# Interface changes in an antibody Fv designed against SgcA

The target is SgcA, a putative bacterial phosphotransferase IIA component. Its site combines two helical patches with several loops and presents aromatic, aliphatic and charged side chains. All structures and binding effects described here are model predictions, not experimental findings.

Target sequence: MINDIKWVQAQRKATDWRQAVEIATRPLVAYGAAQPCYVNGIIENTLNWGPYYLIAPGIALPHARPEQGANYNQVSITTLRTPVAFGNEECDPVWLLLCVSATDANAHILTIQRISQFIDSPQRLTAVGNASTDDALFALVSG

Starting Fv: VH: EVQLVESGGGLVQPGGSLRLSCAASEIRIFRRHMRWVRQAPGKGLEWVSDINSNGSTYYADSVKGRFSISRDNSKNTMYLQMSDLRAEDTAVYYCAREKGLILNVFDVWGQGTTVTVSS VL: DIQMTQSPASLSASVGDRVTISCQASQDIYKYLNWYQHKPGRAPKLLIFDATTLHTGVPSRFSGSGSGTHFTLTISSLQPEDIATYYCLQGDTPPLTFGGGTKVEIK

Modelled complex:
């Protein structure tokens, strides 16, 4: 799922949900998993449909449709120093973002299944939230 | 799989009111994009109303101002409050749930509840 | 609003026949076209989403194809339990609109 530290961002600061999405998407764009326009796709979809990618309290899976700029299948992980509201009172505030680039619906479904297994451990989530550096966070998510 | 069960249908006179319920039996993690769809006798499926993940609501022109969609997350139940009912509102009403994280795909549907508006 | 036109409105075929149903969108919806099966007295059932992706539990005799404005649903070998009305639903642009349906019967 995450096999390189370049996909890992611990304790980033974001002032609002838009900036949080931009930050979480940044590694995917920087290393070519997604085109620069993918960020805009996520933001536009959020404005049109609400934060459909909030799956659990505090956890978001920002993503857009493949034609909005996905180049290859990849996930980035970002934790926020200060949690941010996305407009879903059951899941707000968000502190963990797993940004997904997937090239088709089947890849998207498989990625979501792996993420669901990852976040299904309260002990792991606590450790992830406490990781203060990219190295510390990478050690928890590499495997 | 999650099961959706509609209830609250029945026979009602024109101008009357009904409240439909859509009870979900699973999903304790977050709100979902939910939808009401109806099928009048001899007709195709017709969209009625949506409630999205942040609570925003949308209505077909034919029901705006008369129908109100809402959700009680503590009861895991969605509602459709129907007012000023007309003969053309006679239909089987289905609720549906979005597949989750895949936009605009509805994978779980209820069996439907029948509303008959007749004098 | 995007109009979805299905053809034919109805068809009859024998068990084992290959059946093809068409859906035309009034504008480009890329691949965001979903197929539903509806039997009287039953819940509508998702068959295919995003034009070609088979939903979990749907028999492999069902397949979808197309992109842009023209889409097809194919049943490779029609079975008695496939008697139903089939609907396309575009998932691209609100309001999310249905086609008029195609009623499939067995001779």
């Amino acid at each position: 799922m995450i096999n390189d530290i370049k996909w890992v961002q611990a304790q980033r600061k974001a002032t609002d949900w838009r900036q949080a999405v931009e930050i979480a998407t940044r590694p995917l764009v920087a290393y070519g998993a997604a085109q620069p326009c993918y960020v805009n796709g996520i933001i536009e979809n959020t404005l049109n449909w609400g934060p459909y990618y909030l799956i659990a309290p505090g956890i978001a899976l920002p993503h857009a449709r493949p034609e909005q700029g996905a180049n290859y299948n990849q996930v980035s992980i970002t934790t926020l120093r200060t949690p941010v509201a996305f407009g879903n009172e059951e899941c707000d505030p968000v502190w963990l973002l797993l940004c997904v680039s997937a090239t088709d619906a089947n890849a998207h479904i498989l990625t979501i299944q792996r993420i669901s297994q990852f976040i299904d451990s309260p002990q792991r989530l606590t450790a992830v939230g406490n990781a203060s550096t990219d190295d510390a966070l990478f050690a928890l998510v590499s495997g | 799989e999650v099961q959706l069960v509609e209830s609250g249908g029945g026979l009602v006179q024109p101008g009357g009111s009904l409240r439909l319920s859509c009870a979900a039996s699973e999903i304790r993690i977050f709100r979902r994009h939910m939808r009401w769809v109806r099928q009048a006798p001899g007709k195709g499926l017709e969209w009625v109303s949506d409630i999205n993940s942040n609570g925003s609501t949308y209505y077909a022109d034919s029901v705006k101002g008369r129908f109100s969609i809402s959700r009680d997350n503590s009861k895991n139940t969605m509602y459709l409050q129907m007012s000023d009912l007309r003969a053309e509102d006679t239909a089987v009403y289905y609720c549906a749930r979005e597949k989750g994280l895949i936009l605009n795909v509805f994978d779980v549907w209820g069996q439907g509840t029948t509303v008959t508006v007749s004098s | 609003d995007i109009q979805m036109t299905q053809s034919p409105a109805s068809l009859s075929a024998s068990v084992g026949d290959r059946v093809t149903i068409s859906c035309q969108a009034s504008q480009d919806i890329y691949k965001y076209l979903n197929w539903y099966q509806h039997k009287p007295g039953r819940a509508p059932k998702l068959l295919i989403f995003d034009a070609t992706t088979l939903h979990t539990g749907v028999p492999s005799r069902f397949s979808g194809s197309g992109s842009g404005t023209h889409f097809t649903l194919t049943i490779s070998s029609l079975q008695p339990e496939d008697i139903a009305t089939y609907y396309c639903l575009q998932g691209d642009t609100p309001p999310l609109t249905f086609g008029g349906g195609t009623k499939v019967e067995i001779k």

Residues are numbered sequentially along each chain, without an antibody numbering scheme. Binder residues are labelled VH or VL.

In the starting model, CDR-H3 lies against target Trp49, Tyr52 and a patch that includes Tyr53, Ile55, His108 and Ile112. VL meets target Arg65 and Glu67, while CDR-H1 reaches target Glu89. Each variant is built from, and compared with, the best design so far, called the incumbent.

## Variant 1

Assuming the binder acquires VH Ile102 to Tyr and VH Leu103 to Asn, the complex is predicted to be less stable. In the incumbent's CDR-H3, Ile102 packs against target His108 and Ile109, and Leu103 against target Asn45, Trp49, Tyr52 and Arg65. The variant cannot be placed confidently. Added polarity may suit these surfaces poorly, but neither change is tested alone. Both are dropped.

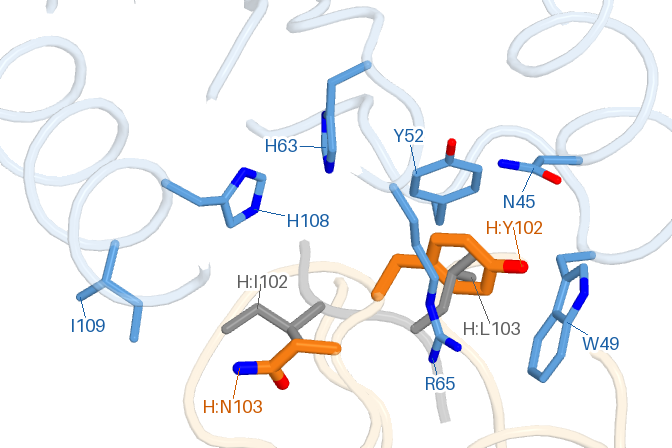
VH Ile102 to Tyr and VH Leu103 to Asn near target Trp49, Tyr52, His108 and Ile109, with old side chains gray, new ones orange and target residues blue. Dashes in these pictures mark polar contacts in a single prediction; the text counts only contacts that most of the models share.

## Variant 2

Under VH Leu103 to Tyr and VL Phe49 to Val, predicted affinity moves downward. The first change puts a large ring beside target Trp49 and Tyr52. The second shrinks a framework residue that rests on target Ala105 and Ile109. No reliable pose emerges, so crowding and lost packing are both possible causes. The incumbent stays.

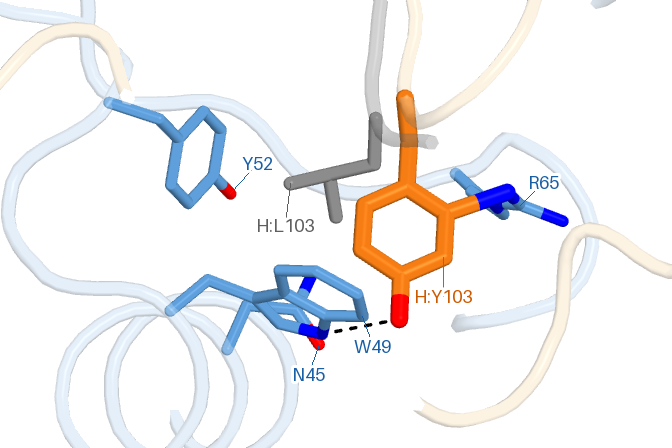
VH Leu103 to Tyr, with target Asn45, Trp49, Tyr52 and Arg65.

## Variant 3

Following VL Gly91 to Tyr, the binder is expected to bind more weakly. This CDR-L3 glycine hydrogen-bonds to target Arg65 through its backbone. The variant's placement is uncertain, but a bulky ring plausibly obstructs that close approach or alters the loop's shape. Glycine is retained.

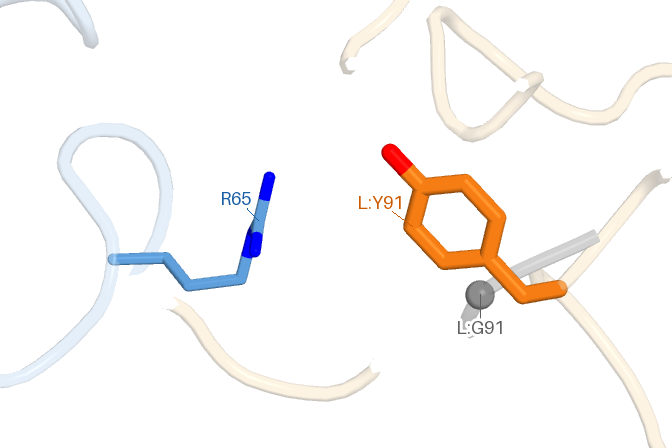
VL Gly91 to Tyr, with target Arg65.

## Variant 4

The model indicates that VH Leu101 to Val weakens the interface. Leu101 packs against target Tyr53, Ile55, His63 and Ile112, and its backbone hydrogen-bonds to target His63 and His108. Valine yields no dependable pose. Being shorter and branched next to the backbone, it may fit this pocket poorly. The change is discarded.

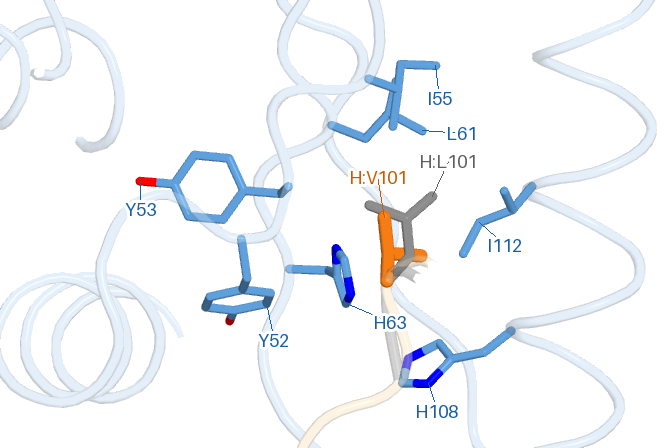
VH Leu101 to Val, with target Tyr53, Ile55, His63, His108 and Ile112.

## Variant 5

With VH Leu101 to Ile, the modelled complex is less stable, and leucine stays. The binding geometry is again unresolved. Isoleucine matches leucine in size and hydrophobicity but shares valine's beta branch, which suggests that the pocket lined by target Tyr53, Ile55 and Ile112 is sensitive to shape near the binder's backbone.

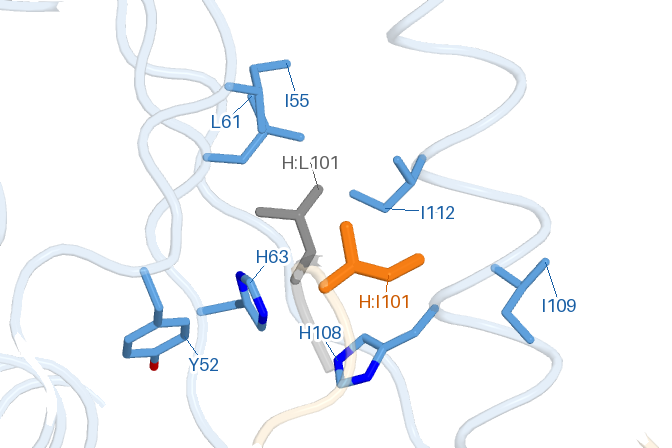
VH Leu101 to Ile, with target Ile55, His63, His108 and Ile112.

## Variant 6

Under VL Asp92 to Tyr, computed affinity moves upward. The CDR-L3 aspartate forms a salt bridge with target Arg65, whereas tyrosine engages that arginine through a backbone hydrogen bond. The charge pair is evidently dispensable, perhaps because it barely repays the cost of shedding water, though the contacts alone do not explain the gain. This variant becomes the incumbent.

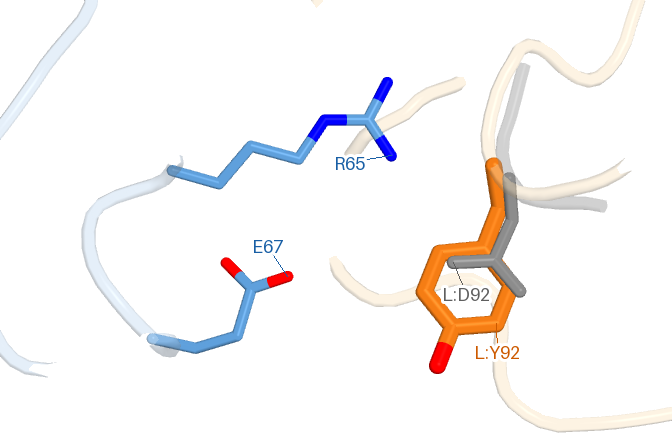
VL Asp92 to Tyr, with target Arg65 and Glu67.

## Variant 7

Following VH Leu103 to Pro, the binder is predicted to bind much more weakly. Leucine spans target Asn45, Trp49, Tyr52 and Arg65, and the variant has no well-defined placement. Proline shortens the side chain and restricts the backbone, a combination that CDR-H3 in its present form may not accommodate. The incumbent is unchanged.

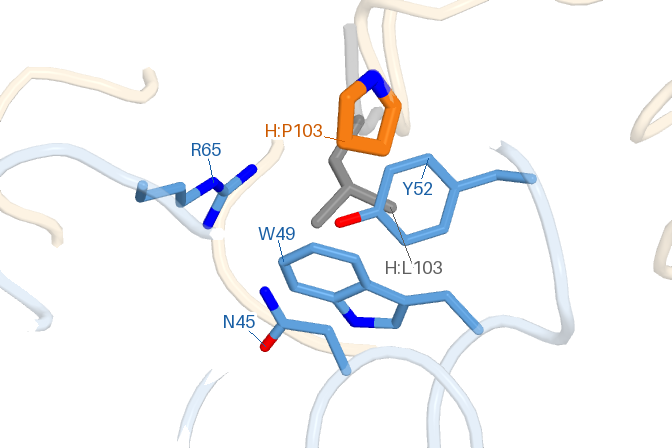
VH Leu103 to Pro, with target Asn45, Trp49, Tyr52 and Arg65.

## Variant 8

In the model, VH Tyr58 to Lys leaves the interface about as strong as before. The CDR-H2 tyrosine only grazes target Asn48, while lysine hydrogen-bonds to that residue's backbone. Elsewhere, VH Ile102 loses its packing against target His108, so gain and loss may cancel. The change is not carried forward.

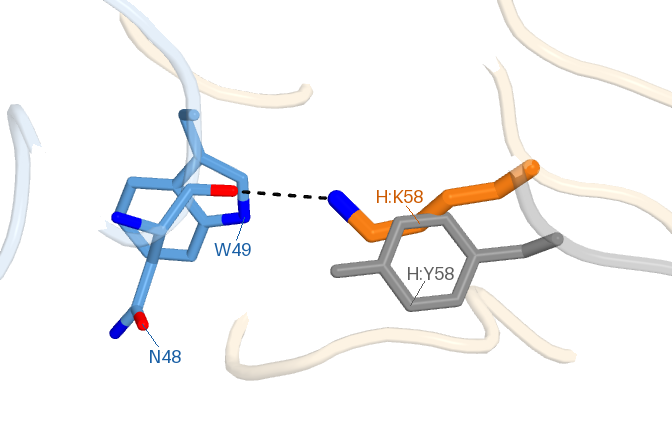
VH Tyr58 to Lys, with target Asn48 and Trp49.

## Variant 9

Assuming VH Tyr58 to Ala and VH Leu103 to Gly, the complex is expected to be far less stable. No trustworthy pose is found. Tyr58 makes little contact, so the likelier cause is removing the Leu103 side chain from target Trp49 and Tyr52, although the pairing leaves this unproven. Neither change is kept.

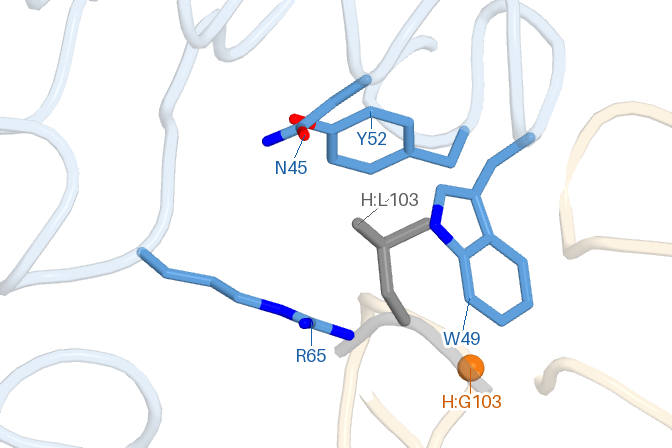
VH Leu103 to Gly, with target Asn45, Trp49, Tyr52 and Arg65.

## Variant 10

Under VH Phe30 to Arg, predicted affinity falls. In the incumbent, this CDR-H1 ring lies against target Asn88 and Glu90. Arginine could in principle pair with the acidic loop, but the variant is not positioned with confidence. The ring's flat packing, or its support of CDR-H1, may matter more than complementary charge. Phenylalanine remains.

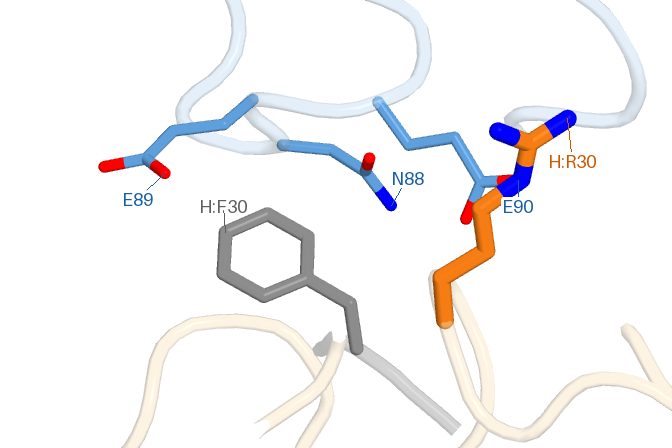
VH Phe30 to Arg, laid onto the earlier design's pose, with target Asn88, Glu89 and Glu90.

## Variant 11

Following VH Leu101 to Gln, the binder is modelled to bind about as strongly as before. Glutamine keeps the packing against target Tyr53, Ile55 and Ile112 and the backbone bonds to target His63 and His108. It gives up packing on His63 but hydrogen-bonds to the backbone of target Tyr52, while VH Arg31 gains a salt bridge with target Glu89. Like leucine, glutamine lacks a beta branch, which supports the idea that shape governs this position. The incumbent stands.

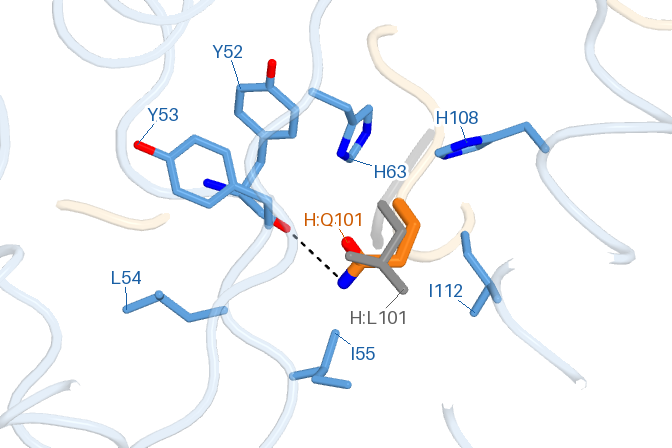
VH Leu101 to Gln, with target Tyr52, Tyr53, Ile55, His63 and Ile112.

## Variant 12

The model predicts that VL Tyr32 to Glu with VL Thr53 to Gln weakens the interface. Tyr32 in CDR-L1 packs against target Arg65 and Glu67 and hydrogen-bonds to the latter. Thr53 in CDR-L2 merely brushes target Ala105 and Asn106. The variant's pose is uncertain. Replacing the ring with an acid beside Glu67 is a plausible cause, though it is not isolated. Both changes are set aside.

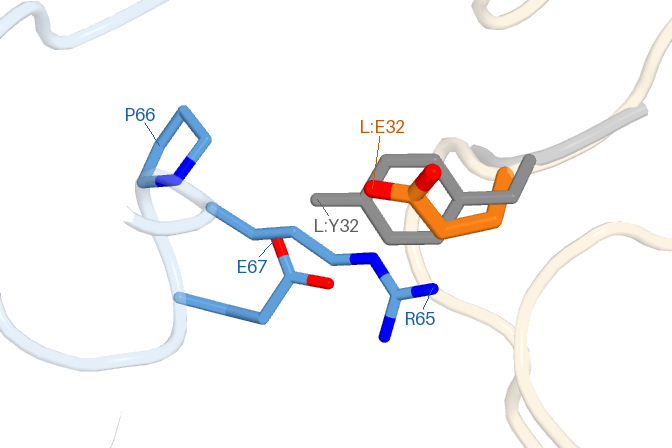
VL Tyr32 to Glu, with target Arg65, Pro66 and Glu67.

## Variant 13

Once the binder acquires VH Asn104 to Gly, the complex is predicted to be more stable. Asparagine packs against target Trp49, whereas glycine only skims Trp49 and Arg65. However, VH Leu103 gains a backbone hydrogen bond to target Arg65, and VL Leu96 now reaches Trp49. Packing is lost between VH Leu101 and target Tyr53, VH Ile102 and target His108, and VL Phe49 and target Ile109. Glycine probably gives CDR-H3 room to settle differently. The change is carried forward.

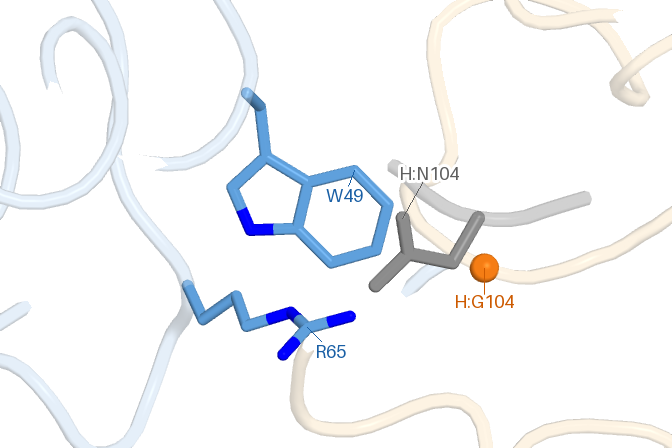
VH Asn104 to Gly, with target Trp49 and Arg65.

## Variant 14

Under VH His33 to Leu and VH Gly100 to Gln, modelled affinity rises. In CDR-H1, leucine does not maintain histidine's contact with target Trp49. In CDR-H3, glutamine lightly touches target Ile55, where glycine had no steady contact.

Elsewhere, VH Phe30 gains a backbone hydrogen bond to target Asn88 and leaves target Cys91, VH Asn54 shifts from target Gly50 to Gly87, and VH Leu101 regains target Tyr53. The benefit therefore looks indirect and cannot be assigned to either change. Both join the incumbent.

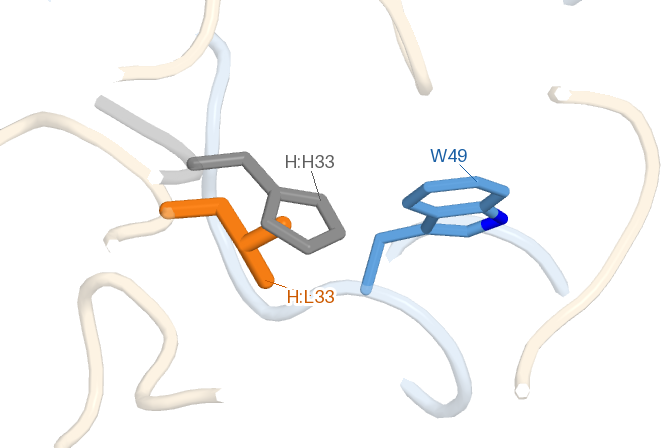
VH His33 to Leu, with target Trp49.

## Variant 15

Following VH Ile102 to Phe and VH Leu103 to Pro, the binder is expected to bind more strongly. Ile102 has no steady contact in the incumbent, whereas phenylalanine packs against target His108 and Ile109. Proline keeps leucine's packing on target Trp49 and Tyr52 but loses both the packing and the backbone bond with target Arg65. VH Arg31 also loses packing on target Ile55, and VH Leu101 its backbone bond to target His108.

The same proline is strongly unfavorable in variant 7, so context appears decisive. The adjacent Gly104 or Phe102 may allow the loop to accept it, but their roles are not separated. Both changes are kept.

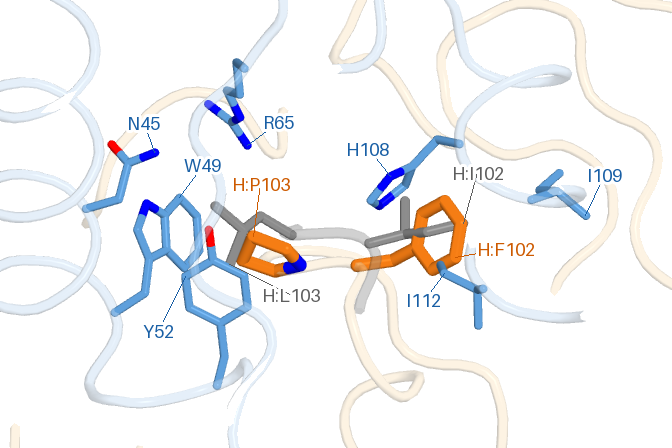
VH Ile102 to Phe and VH Leu103 to Pro, with target Trp49, Tyr52, Arg65, His108 and Ile109.

## Variant 16

According to the model, VH Asn52 to Leu with VL Leu96 to Ser strengthens the interface. In CDR-H2, leucine packs against target Trp49 and Gly50, as asparagine does, but offers a nonpolar surface. In CDR-L3, serine recedes from Trp49, while VH Leu33 now packs against it. A better hydrophobic fit around the indole ring is a reasonable inference, with the credit undivided. The pair is adopted.

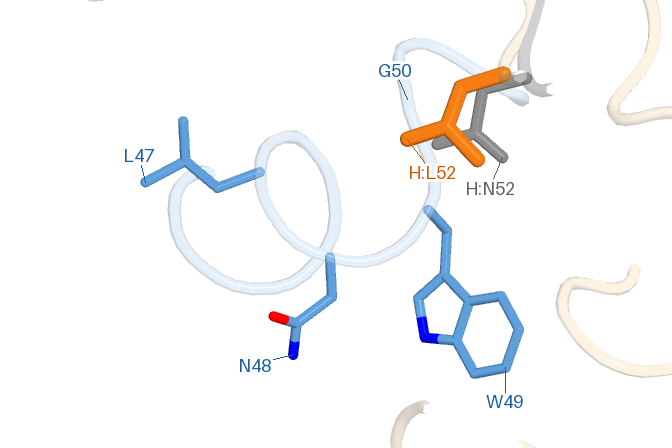
VH Asn52 to Leu, with target Leu47, Asn48, Trp49 and Gly50.

## Final design and requirements of the site

Variant 16 is the best design overall, with a confidently modelled interface and far better predicted binding than the start. It carries VH Leu33, Leu52, Gln100, Phe102, Pro103 and Gly104, together with VL Tyr92 and Ser96.

Final Fv: VH: EVQLVESGGGLVQPGGSLRLSCAASEIRIFRRLMRWVRQAPGKGLEWVSDILSNGSTYYADSVKGRFSISRDNSKNTMYLQMSDLRAEDTAVYYCAREKQLFPGVFDVWGQGTTVTVSS VL: DIQMTQSPASLSASVGDRVTISCQASQDIYKYLNWYQHKPGRAPKLLIFDATTLHTGVPSRFSGSGSGTHFTLTISSLQPEDIATYYCLQGYTPPSTFGGGTKVEIK

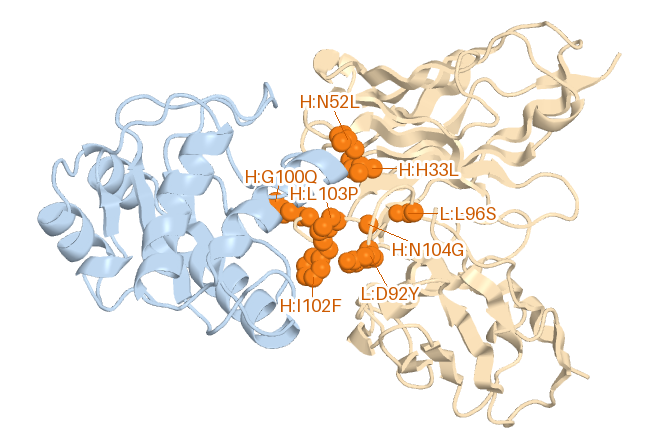
The whole final complex, with the target pale blue, the binder pale orange and side chains that differ from the start shown as orange spheres.

The predictions favor nonpolar packing around target Trp49, supplied by VH Leu33, Leu52 and Pro103 and VL Pro94. At VH 101, they favor a side chain without a beta branch, leucine or glutamine, reaching target Tyr53, Ile55 and Ile112. Phenylalanine at VH 102 covers target His108, and glycine is preferred to asparagine at VH 104.

Polar contacts border this core. Target Arg65 is held by the backbones of VL Gly91 and Tyr92, and target Glu67 by VL Tyr30 and Tyr32. On the acidic loop, VH Arg28 and Arg31 form salt bridges with target Glu90, while the backbones of VH Phe30 and Ser53 bond to target Asn88.

The predictions disfavor valine or isoleucine at VH 101, a bulky ring at VL 91, and charges placed simply to match the target, as with VH Arg30 or VL Asp92. Paired changes also caution against an acid at VL 32 and against asparagine, tyrosine or glycine at VH 103. Proline there is favored only in the remodelled loop, flanked by VH Phe102 and Gly104.